User: The target is Sjogren's syndrome scleroderma autoantigen 1 from Candidatus Methanomethylicaceae.

Target sequence: MSTRDSQVKRMADLLREGATMLSQACPECKTPLFRLSSGEVICPGCNKRVVFAKPSETERVAAQAVVASGLEDVIVAKISEVQSSLQMTRDLSEIERHVGVLSSLFDLLEKVRGAKR

Starting binder: NNNEDLGGEEESSEEAELRALDRRIDRIIRQLFRLIRRISDSEASRSTRKDLRDEYVSILVNSPDIEEQIRKKIRLIPRLIQFLHALIILLKSQ

Predicted complex (target, then binder):
């Protein structure tokens, strides 16, 4: 069993227990961070508690835009943007719309990846 | 969105609205399961997907009425969305 499969399993267990996945990833292992019902934030990849000095670690977008290249990278970035919006959406009509957009983006991603092979 | 006549028992407008809502929620849940499967088909993802699906089935079997079924299904949606998000973040880190 790979290390990635173990991480997916731990994340699933945390979700089953009611933990909330945060938008930030662990700076060391890049695994998504989770907030427990206790208020504690942990990294399921490192199995360590994480304390933020500042919660907005995503402000490096300008540098990422400069190095963005290839159609696949653009599609993956858009998928991430739509998913982040979906996290905040409570309205069923909007949830349905976001899921439809994600489906279309994955269709496109599969086509782009198939063309590369 | 038209009510279906169920023979000798007349369905109220409120009952028809609840059934329509339930069908819409089921559609959303199925779409979420499809997306999760498309992103990762590893053994761990299949196991986790099965656990979430078993919970969905339990809602269908064990809920005492349609209102409770709907409430439980609506609570399941954010959990599916969160798992999908975790998988997308892992995909991005590749």
């Amino acid at each position: 069993m790979s290390t990635r499969d173990s991480q997916v399993k731990r994340m699933a267990d945390l979700l089953r227990e009611g933990a909330t996945m945060l938008s930030q990833a662990c700076p060391e292992c890049k695994t998504p961070l989770f907030r427990l019902s206790s208020g504690e934030v942990i990294c399921p990849g490192c199995n360590k508690r994480v304390v933020f000095a500042k919660p907005s670690e995503t402000e490096r977008v300008a540098a990422q835009a400069v190095v963005a290249s290839g159609l696949e990278d653009v599609i993956v970035a858009k998928i991430s943007e739509v998913q982040s919006s979906l996290q905040m959406t409570r309205d069923l009509s909007e949830i349905e719309r976001h899921v439809g957009v994600l489906s279309s983006l994955f269709d496109l991603l599969e086509k782009v990846r198939g063309a590369k092979r | 969105n038209n009510n279906e006549d169920l023979g000798g028992e007349e369905e109220s407008s409120e009952e028809a609205e609840l059934r329509a809502l339930d069908r819409r929620i089921d559609r959303i849940i199925r779409q979420l399961f499809r997306l999760i499967r498309r992103i990762s088909d590893s053994e761990a993802s299949r196991s986790t997907r099965k656990d979430l699906r078993d919970e969905y089935v339990s809602i269908l079997v064990n809920s005492p009425d349609i209102e409770e079924q709907i409430r439980k299904k609506i609570r399941l949606i954010p959990r599916l969305i969160q798992f999908l998000h975790a998988l997308i973040i892992l995909l991005k880190s590749q």

Reply: The structures and binding effects that follow, however plausible, are computed rather than measured.

User: With the starting binder as the reference, take tyrosine in place of its Arg27, arginine in place of Leu35 and phenylalanine in place of Leu84. Arg27 pairs with target Glu96, Leu35 rests on target Leu102, Ser103 and Phe106, and Leu84 on target Gln83. Is this a predicted gain-of-binding variant?

Reply: No, predicted binding falls sharply, and no reliable pose emerges. Removing a salt bridge and pushing a charge into a nonpolar patch could both hurt.

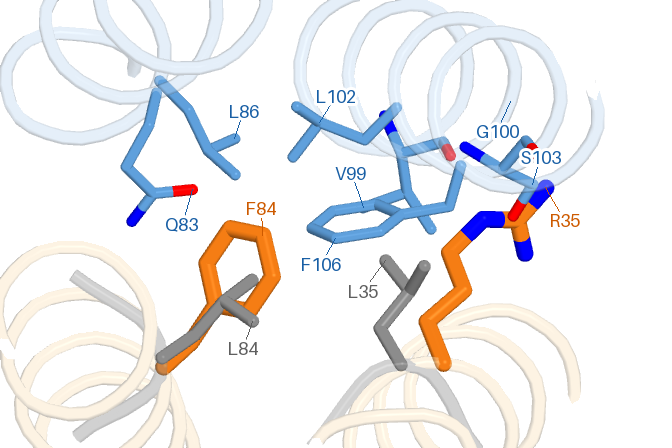
Arginine at 35 and phenylalanine at 84, overlaid on the reference pose near target Gln83, Leu102 and Phe106, with old side chains gray, new ones orange and target residues blue. Here and below, any dashes link polar atoms that lie close in one sampled model; only those that persist from model to model count as bonds in the text.

User: Next is phenylalanine in place of Leu91, which touches target Phe106, and asparagine in place of Gln94, which hydrogen-bonds to target Arg4. True or false: this costs predicted binding.

Reply: False; it is about level, so the reference stays. The binder shifts: Phe91 meets target Val66 and Leu109, Asn94 only grazes target residues 65–67, and binder Phe83 leaves target Leu15. New packing may offset the losses.

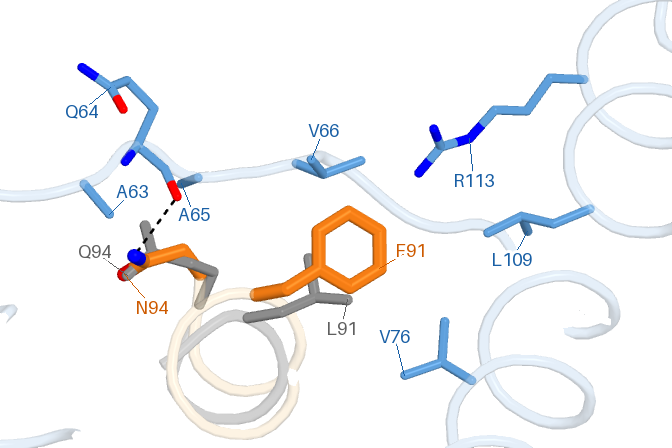
Phenylalanine at 91 and asparagine at 94 near target Val66 and Leu109, with the old binder overlaid on the new pose.

User: What about glutamine in place of Leu35, valine in place of Leu90 and isoleucine in place of Leu91? Leu35 and Leu91 both touch target Phe106, while Leu90 skims target Arg4, Gln7, Val8 and Met11. Is predicted binding better, worse or the same?

Reply: Much worse, with no dependable pose. Polar glutamine may suit the patch around target Phe106 poorly, though the other edits could contribute.

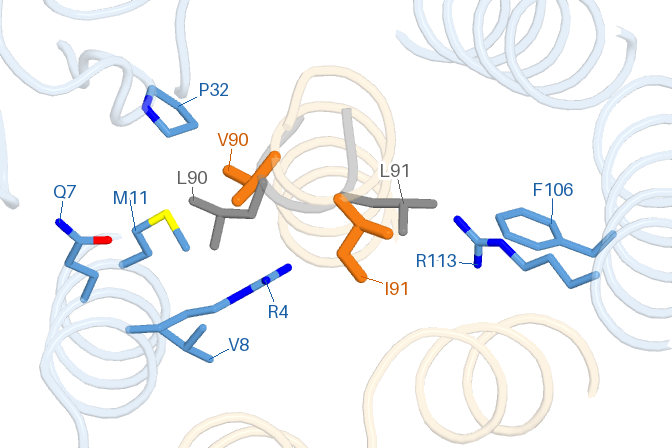
Valine at 90 and isoleucine at 91, overlaid on the reference pose near target Val8, Met11 and Phe106.

User: Try leucine in place of Ile28, alanine in place of Leu35 and isoleucine in place of Leu90. Ile28 lies against target Leu92, Ile95 and Glu96; the others sit as before. Is this expected to keep, gain or lose binding?

Reply: It is likely to lose a great deal, and its pose is uncertain. Every replacement of Leu35 so far accompanies a steep drop, suggesting its nonpolar bulk matters, but none isolates it.

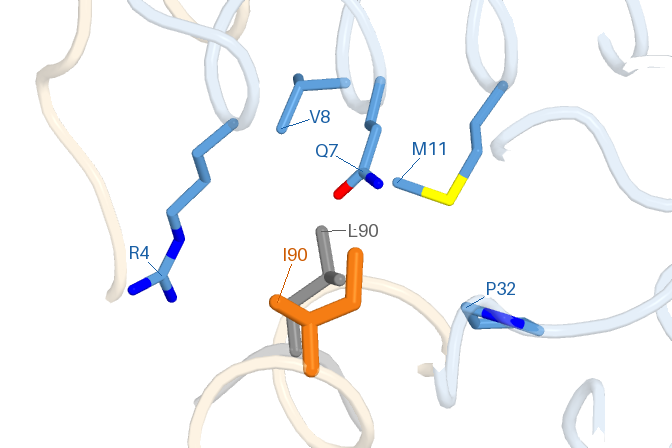
Isoleucine at 90, overlaid on the reference pose near target Arg4, Val8 and Met11.

User: Consider lysine in place of Arg24, phenylalanine in place of Ile28 and isoleucine in place of Gln82. Arg24 bonds with target Ser93 and Glu96, Ile28 sits beside target Ile95, and Gln82 touches target Leu15. Is the target predicted to be held more firmly?

Reply: No, far less firmly, and the binder cannot be placed with confidence. Both variants altering Ile28 fare badly, so that site may be selective about shape, though other edits cloud this.

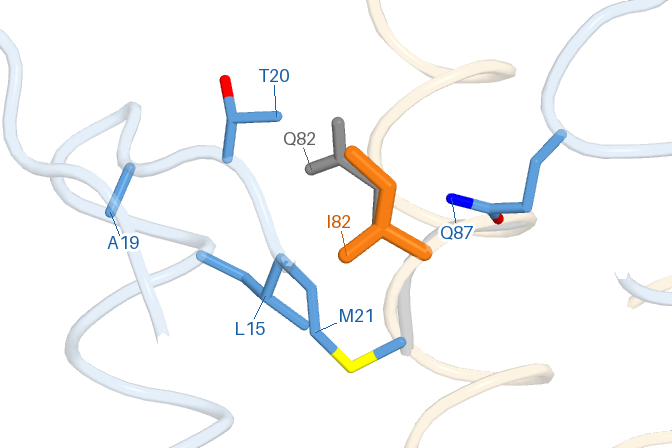
Isoleucine at 82, overlaid on the reference pose near target Leu15, Met21 and Gln87.

User: Does glycine in place of Ile77, which only brushes target Leu92 and Ile95, count as a predicted gain?

Reply: No, it brings a large predicted loss and no trustworthy pose. Such light contact hardly explains that; glycine may destabilize the binder's third helix.

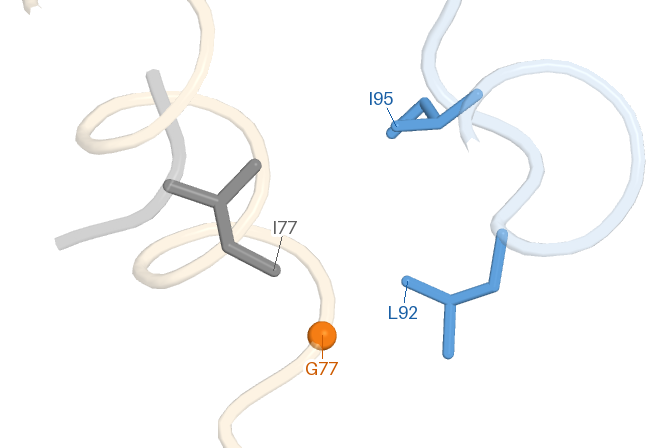
Glycine at 77, overlaid on the reference pose near target Leu92 and Ile95.

User: His85 touches target Met21, Gln83 and Gln87, hydrogen-bonding to the last. True or false: asparagine in place of His85 costs predicted binding.

Reply: True, and the pose becomes doubtful. Asparagine's amide may fit poorly among these neighbors, but there are no reliable contacts to confirm it.

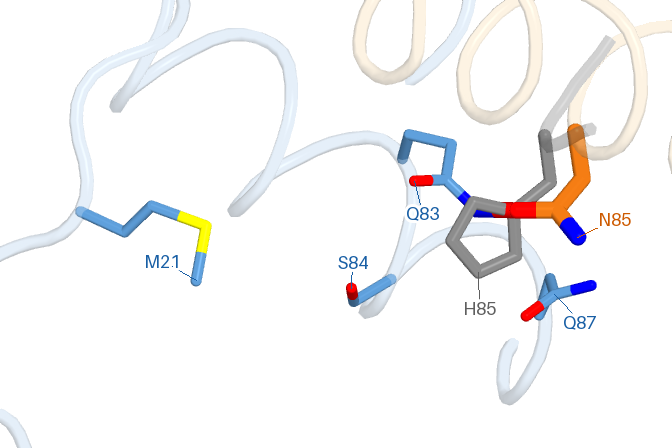
Asparagine at 85 near target Met21, Gln83 and Gln87.

User: Is methionine in place of Ile89, which rests on target Pro32, predicted to be better, worse or the same?

Reply: About the same, so it isn't kept. The binder shifts, Met89 finds no lasting partner, and binder Phe83 leaves target Leu15. Both contacts seem dispensable.

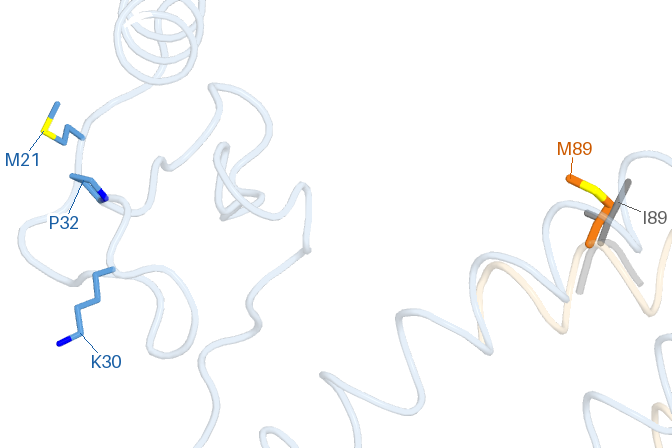
Methionine at 89 near target Met21, Lys30 and Pro32.

User: Ile88 nestles against target Ile79, Gln83 and Phe106. Should leucine in place of Ile88 be expected to keep, gain or lose binding?

Reply: It is likely to lose binding, with no settled pose. The two are equally large, so the different branching may matter in this arrangement.

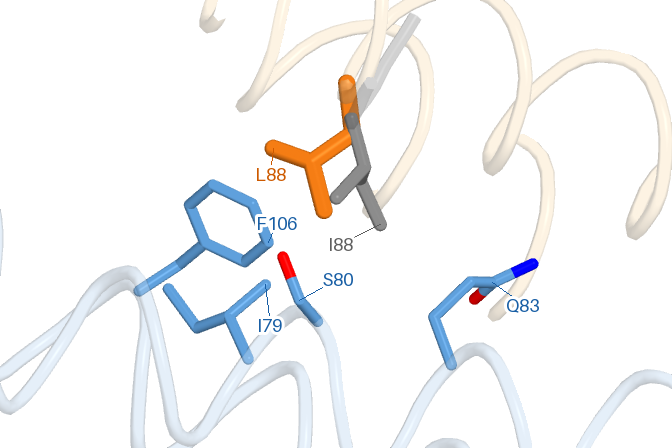
Leucine at 88, overlaid on the reference pose near target Ile79, Gln83 and Phe106.

User: Now take methionine in place of Leu21, methionine in place of Ala86 and proline in place of that same Ile88. Leu21 grazes target Leu92, and Ala86 touches target Met21. Is the modelled hold firmer?

Reply: No, about as firm, and the reference stays. None of the new residues keeps a steady contact. The binder shifts, losing contacts with target Gln83 and Leu15, while its Leu91 reaches target Val76. That rearrangement may explain why helix-breaking proline is tolerated where leucine is not.

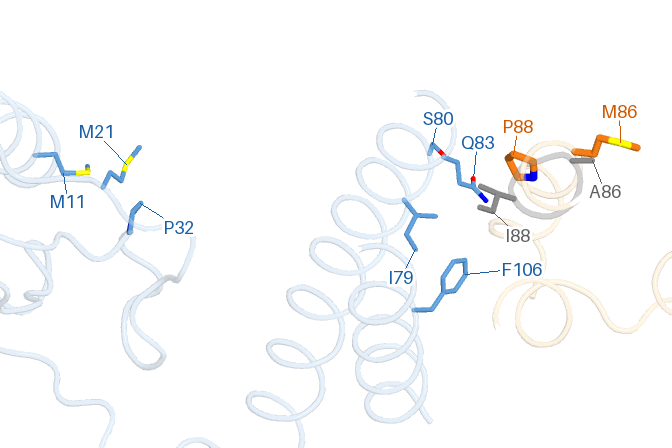
Proline at 88 and methionine at 86 near target Met21, Ile79 and Phe106.

User: Is glutamate in place of Ala86, the residue against target Met21, a predicted gain-of-binding edit?

Reply: Yes, it gains predicted binding and becomes the reference. Glu86 has no steady target contact, but the pose shifts: binder Gln82 hydrogen-bonds to target Gln87, and binder Phe83 leaves target Leu15. The benefit is probably indirect, with the charge favoring a different placement.

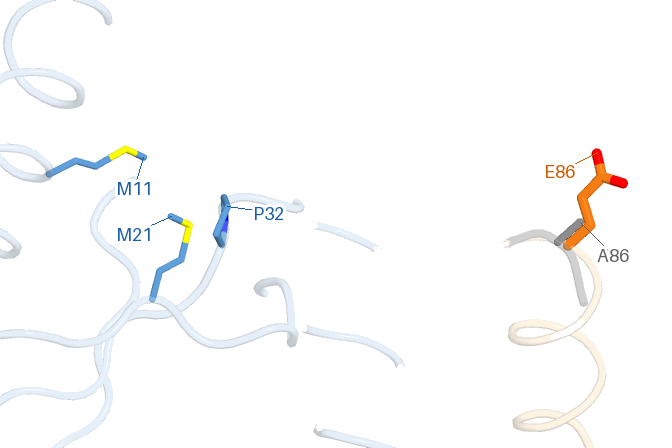
Glutamate at 86 near target Met11, Met21 and Pro32.

User: Next come lysine in place of Arg38, leucine in place of Ile39 and tyrosine in place of Leu91. All three old residues touch target Phe106, and Arg38 pairs with target Asp107 and Glu110. True or false: predicted binding suffers.

Reply: False; it improves, and all three edits carry forward. Lys38 keeps both salt bridges and Leu39 still meets target Phe106. Tyr91 lies against target Phe106, Leu109 and Arg113, hydrogen-bonding to the arginine. Binder His85 gains a hydrogen bond to target Gln83, which binder Ile81 and Leu84 release. Tyrosine's ring and hydroxyl plausibly suit this partly polar site, though its share isn't isolated.

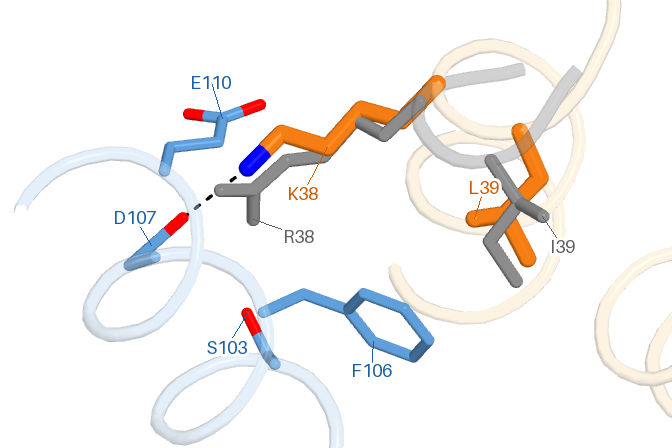
Lysine at 38 and leucine at 39 near target Phe106, Asp107 and Glu110.

User: Take alanine in place of Ile25, proline in place of Asn62 and leucine in place of Lys92. Ile25 touches target Leu92, Asn62 is in a loop without steady target contact, and Lys92 touches target Val76 and hydrogen-bonds to target Ser80. Is the prediction better, worse or the same?

Reply: Better, making this the reference. Ala25 and Pro62 have no steady partners, while the new leucine stays on target Val76. Binder Leu21, Arg24 and Ile74 close around target Leu92, although Arg24 loses its hydrogen bond to target Ser93. The smaller alanine may make room for this, and leucine may suit the nonpolar valine.

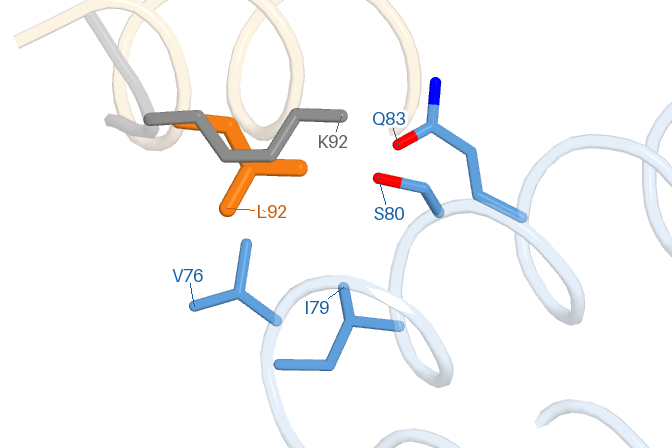
Leucine at 92 near target Val76, Ile79 and Ser80.

User: How about glutamine in place of Arg24 and glycine in place of His85? Arg24 touches target Leu92 and Ser93 and pairs with target Glu96; His85 contacts target Gln83 and Gln87. Is binding expected to be kept, gained or lost?

Reply: Likely gained, and both edits join the reference. Gln24 stays on target Leu92 and hydrogen-bonds to target Ser93 and Glu96. Gly85 hardly reaches the two glutamines, but binder Ile81 gains a backbone hydrogen bond to target Gln87. Glycine may allow a closer approach that asparagine would not, though the edits can't be separated.

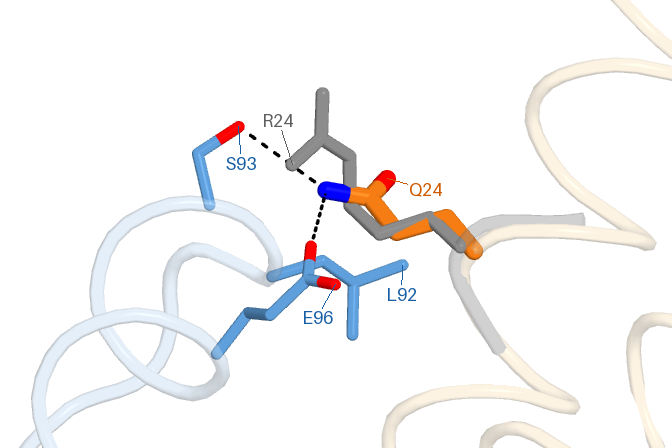
Glutamine at 24 near target Leu92, Ser93 and Glu96.

User: Pro78 has no steady target contact. Does phenylalanine in place of Pro78 give a firmer predicted hold?

Reply: No, about equally firm, so the reference stands. Phe78 reaches target Arg90 and Ile95, but the added packing brings no clear benefit, which the contacts don't explain.

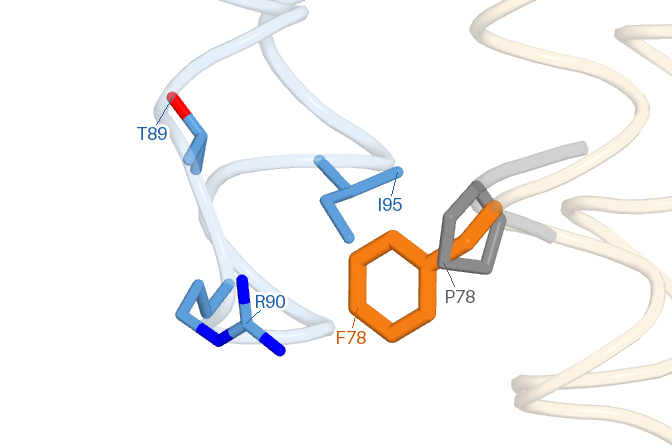
Phenylalanine at 78 near target Arg90 and Ile95, with the old binder overlaid on the new pose.

User: Consider arginine in place of Gln24, arginine in place of Lys38 and serine in place of Leu92. Gln24 bonds with target Ser93 and Glu96, Lys38 with target Asp107 and Glu110, and Leu92 rests on target Val76. Is this a predicted gain?

Reply: No, predicted binding drops. Arg24 forms a salt bridge with target Glu96 but lacks the hydrogen bond to target Ser93. Arg38 engages target Phe106 and Asp107 but misses Glu110, and Ser92 scarcely reaches target Val76. Binder Ile81 leaves target Ile95 and moves its backbone bond from target Gln87 to Gln83. These losses may outweigh binder Leu35's renewed packing on target Leu102 and Phe106.

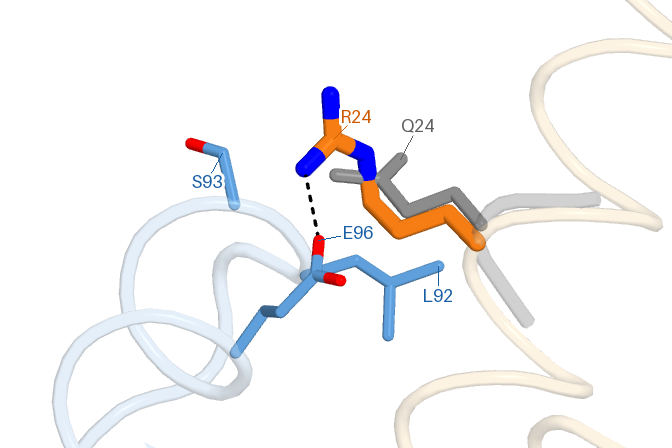
Arginine at 24 near target Leu92, Ser93 and Glu96.

User: Take alanine in place of Gln31, asparagine in place of Asp41 and lysine in place of Ser47. Only Gln31 has a steady partner, target Val99. True or false: this costs predicted binding.

Reply: False; it is roughly retained, and the reference is unchanged. Ala31 just brushes target Val99, and Asn41 and Lys47 make no lasting contact. The glutamine's packing seems to contribute little.

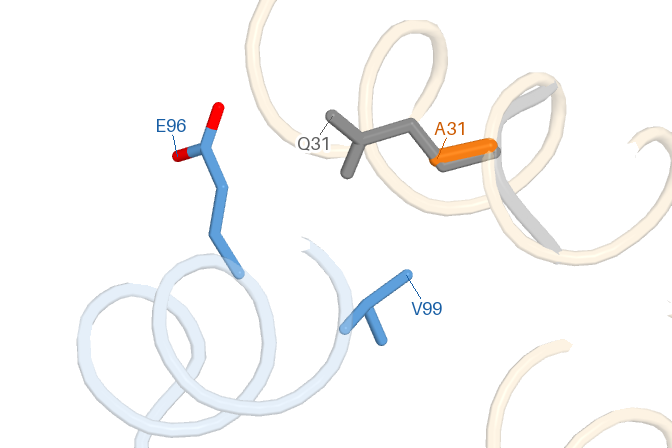
Alanine at 31 near target Glu96 and Val99.

User: Which design comes out best, and what does this target want?

Reply: The best is the variant that introduces Gln24 and Gly85, also carrying Ala25, Lys38, Leu39, Pro62, Glu86, Tyr91 and Leu92. It has a confidently modelled interface and far better predicted binding than the start.

Final binder: NNNEDLGGEEESSEEAELRALDRQADRIIRQLFRLIRKLSDSEASRSTRKDLRDEYVSILVPSPDIEEQIRKKIRLIPRLIQFLGELIILYLSQ

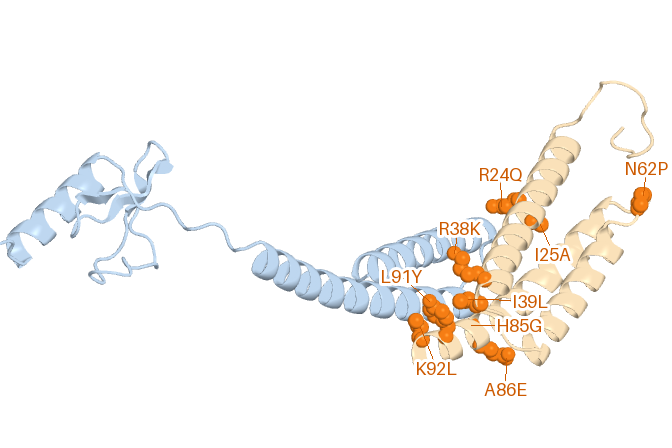
The final complex, with the target pale blue, the binder pale orange and side chains that differ from the start as orange spheres.

The predictions favor nonpolar side chains from the binder's first and third helices. Binder Ile28, Leu32, Ile74, Ile77 and Ile81 cover the target's Leu92, Ile95 and Val99, and binder Leu35 meets target Ser103. Binder Leu39, Ile88 and Tyr91 surround target Phe106, while binder Leu92 covers target Val76.

Around that core, they favor matched polar partners: binder Gln24 for target Ser93 and Glu96, binder Arg27 for target Glu96, binder Lys38 for target Asp107 and Glu110, and binder Tyr91 for target Arg113. Glutamate at binder position 86 appears to help indirectly, and small residues at 25 and 85 may allow a closer fit.

The predictions disfavor glycine at 77, asparagine at 85 and leucine at 88, each tried alone. Less certainly, since the edits come in groups, they argue against replacing binder Ile28, putting small or polar residues at 35, or using serine at 92.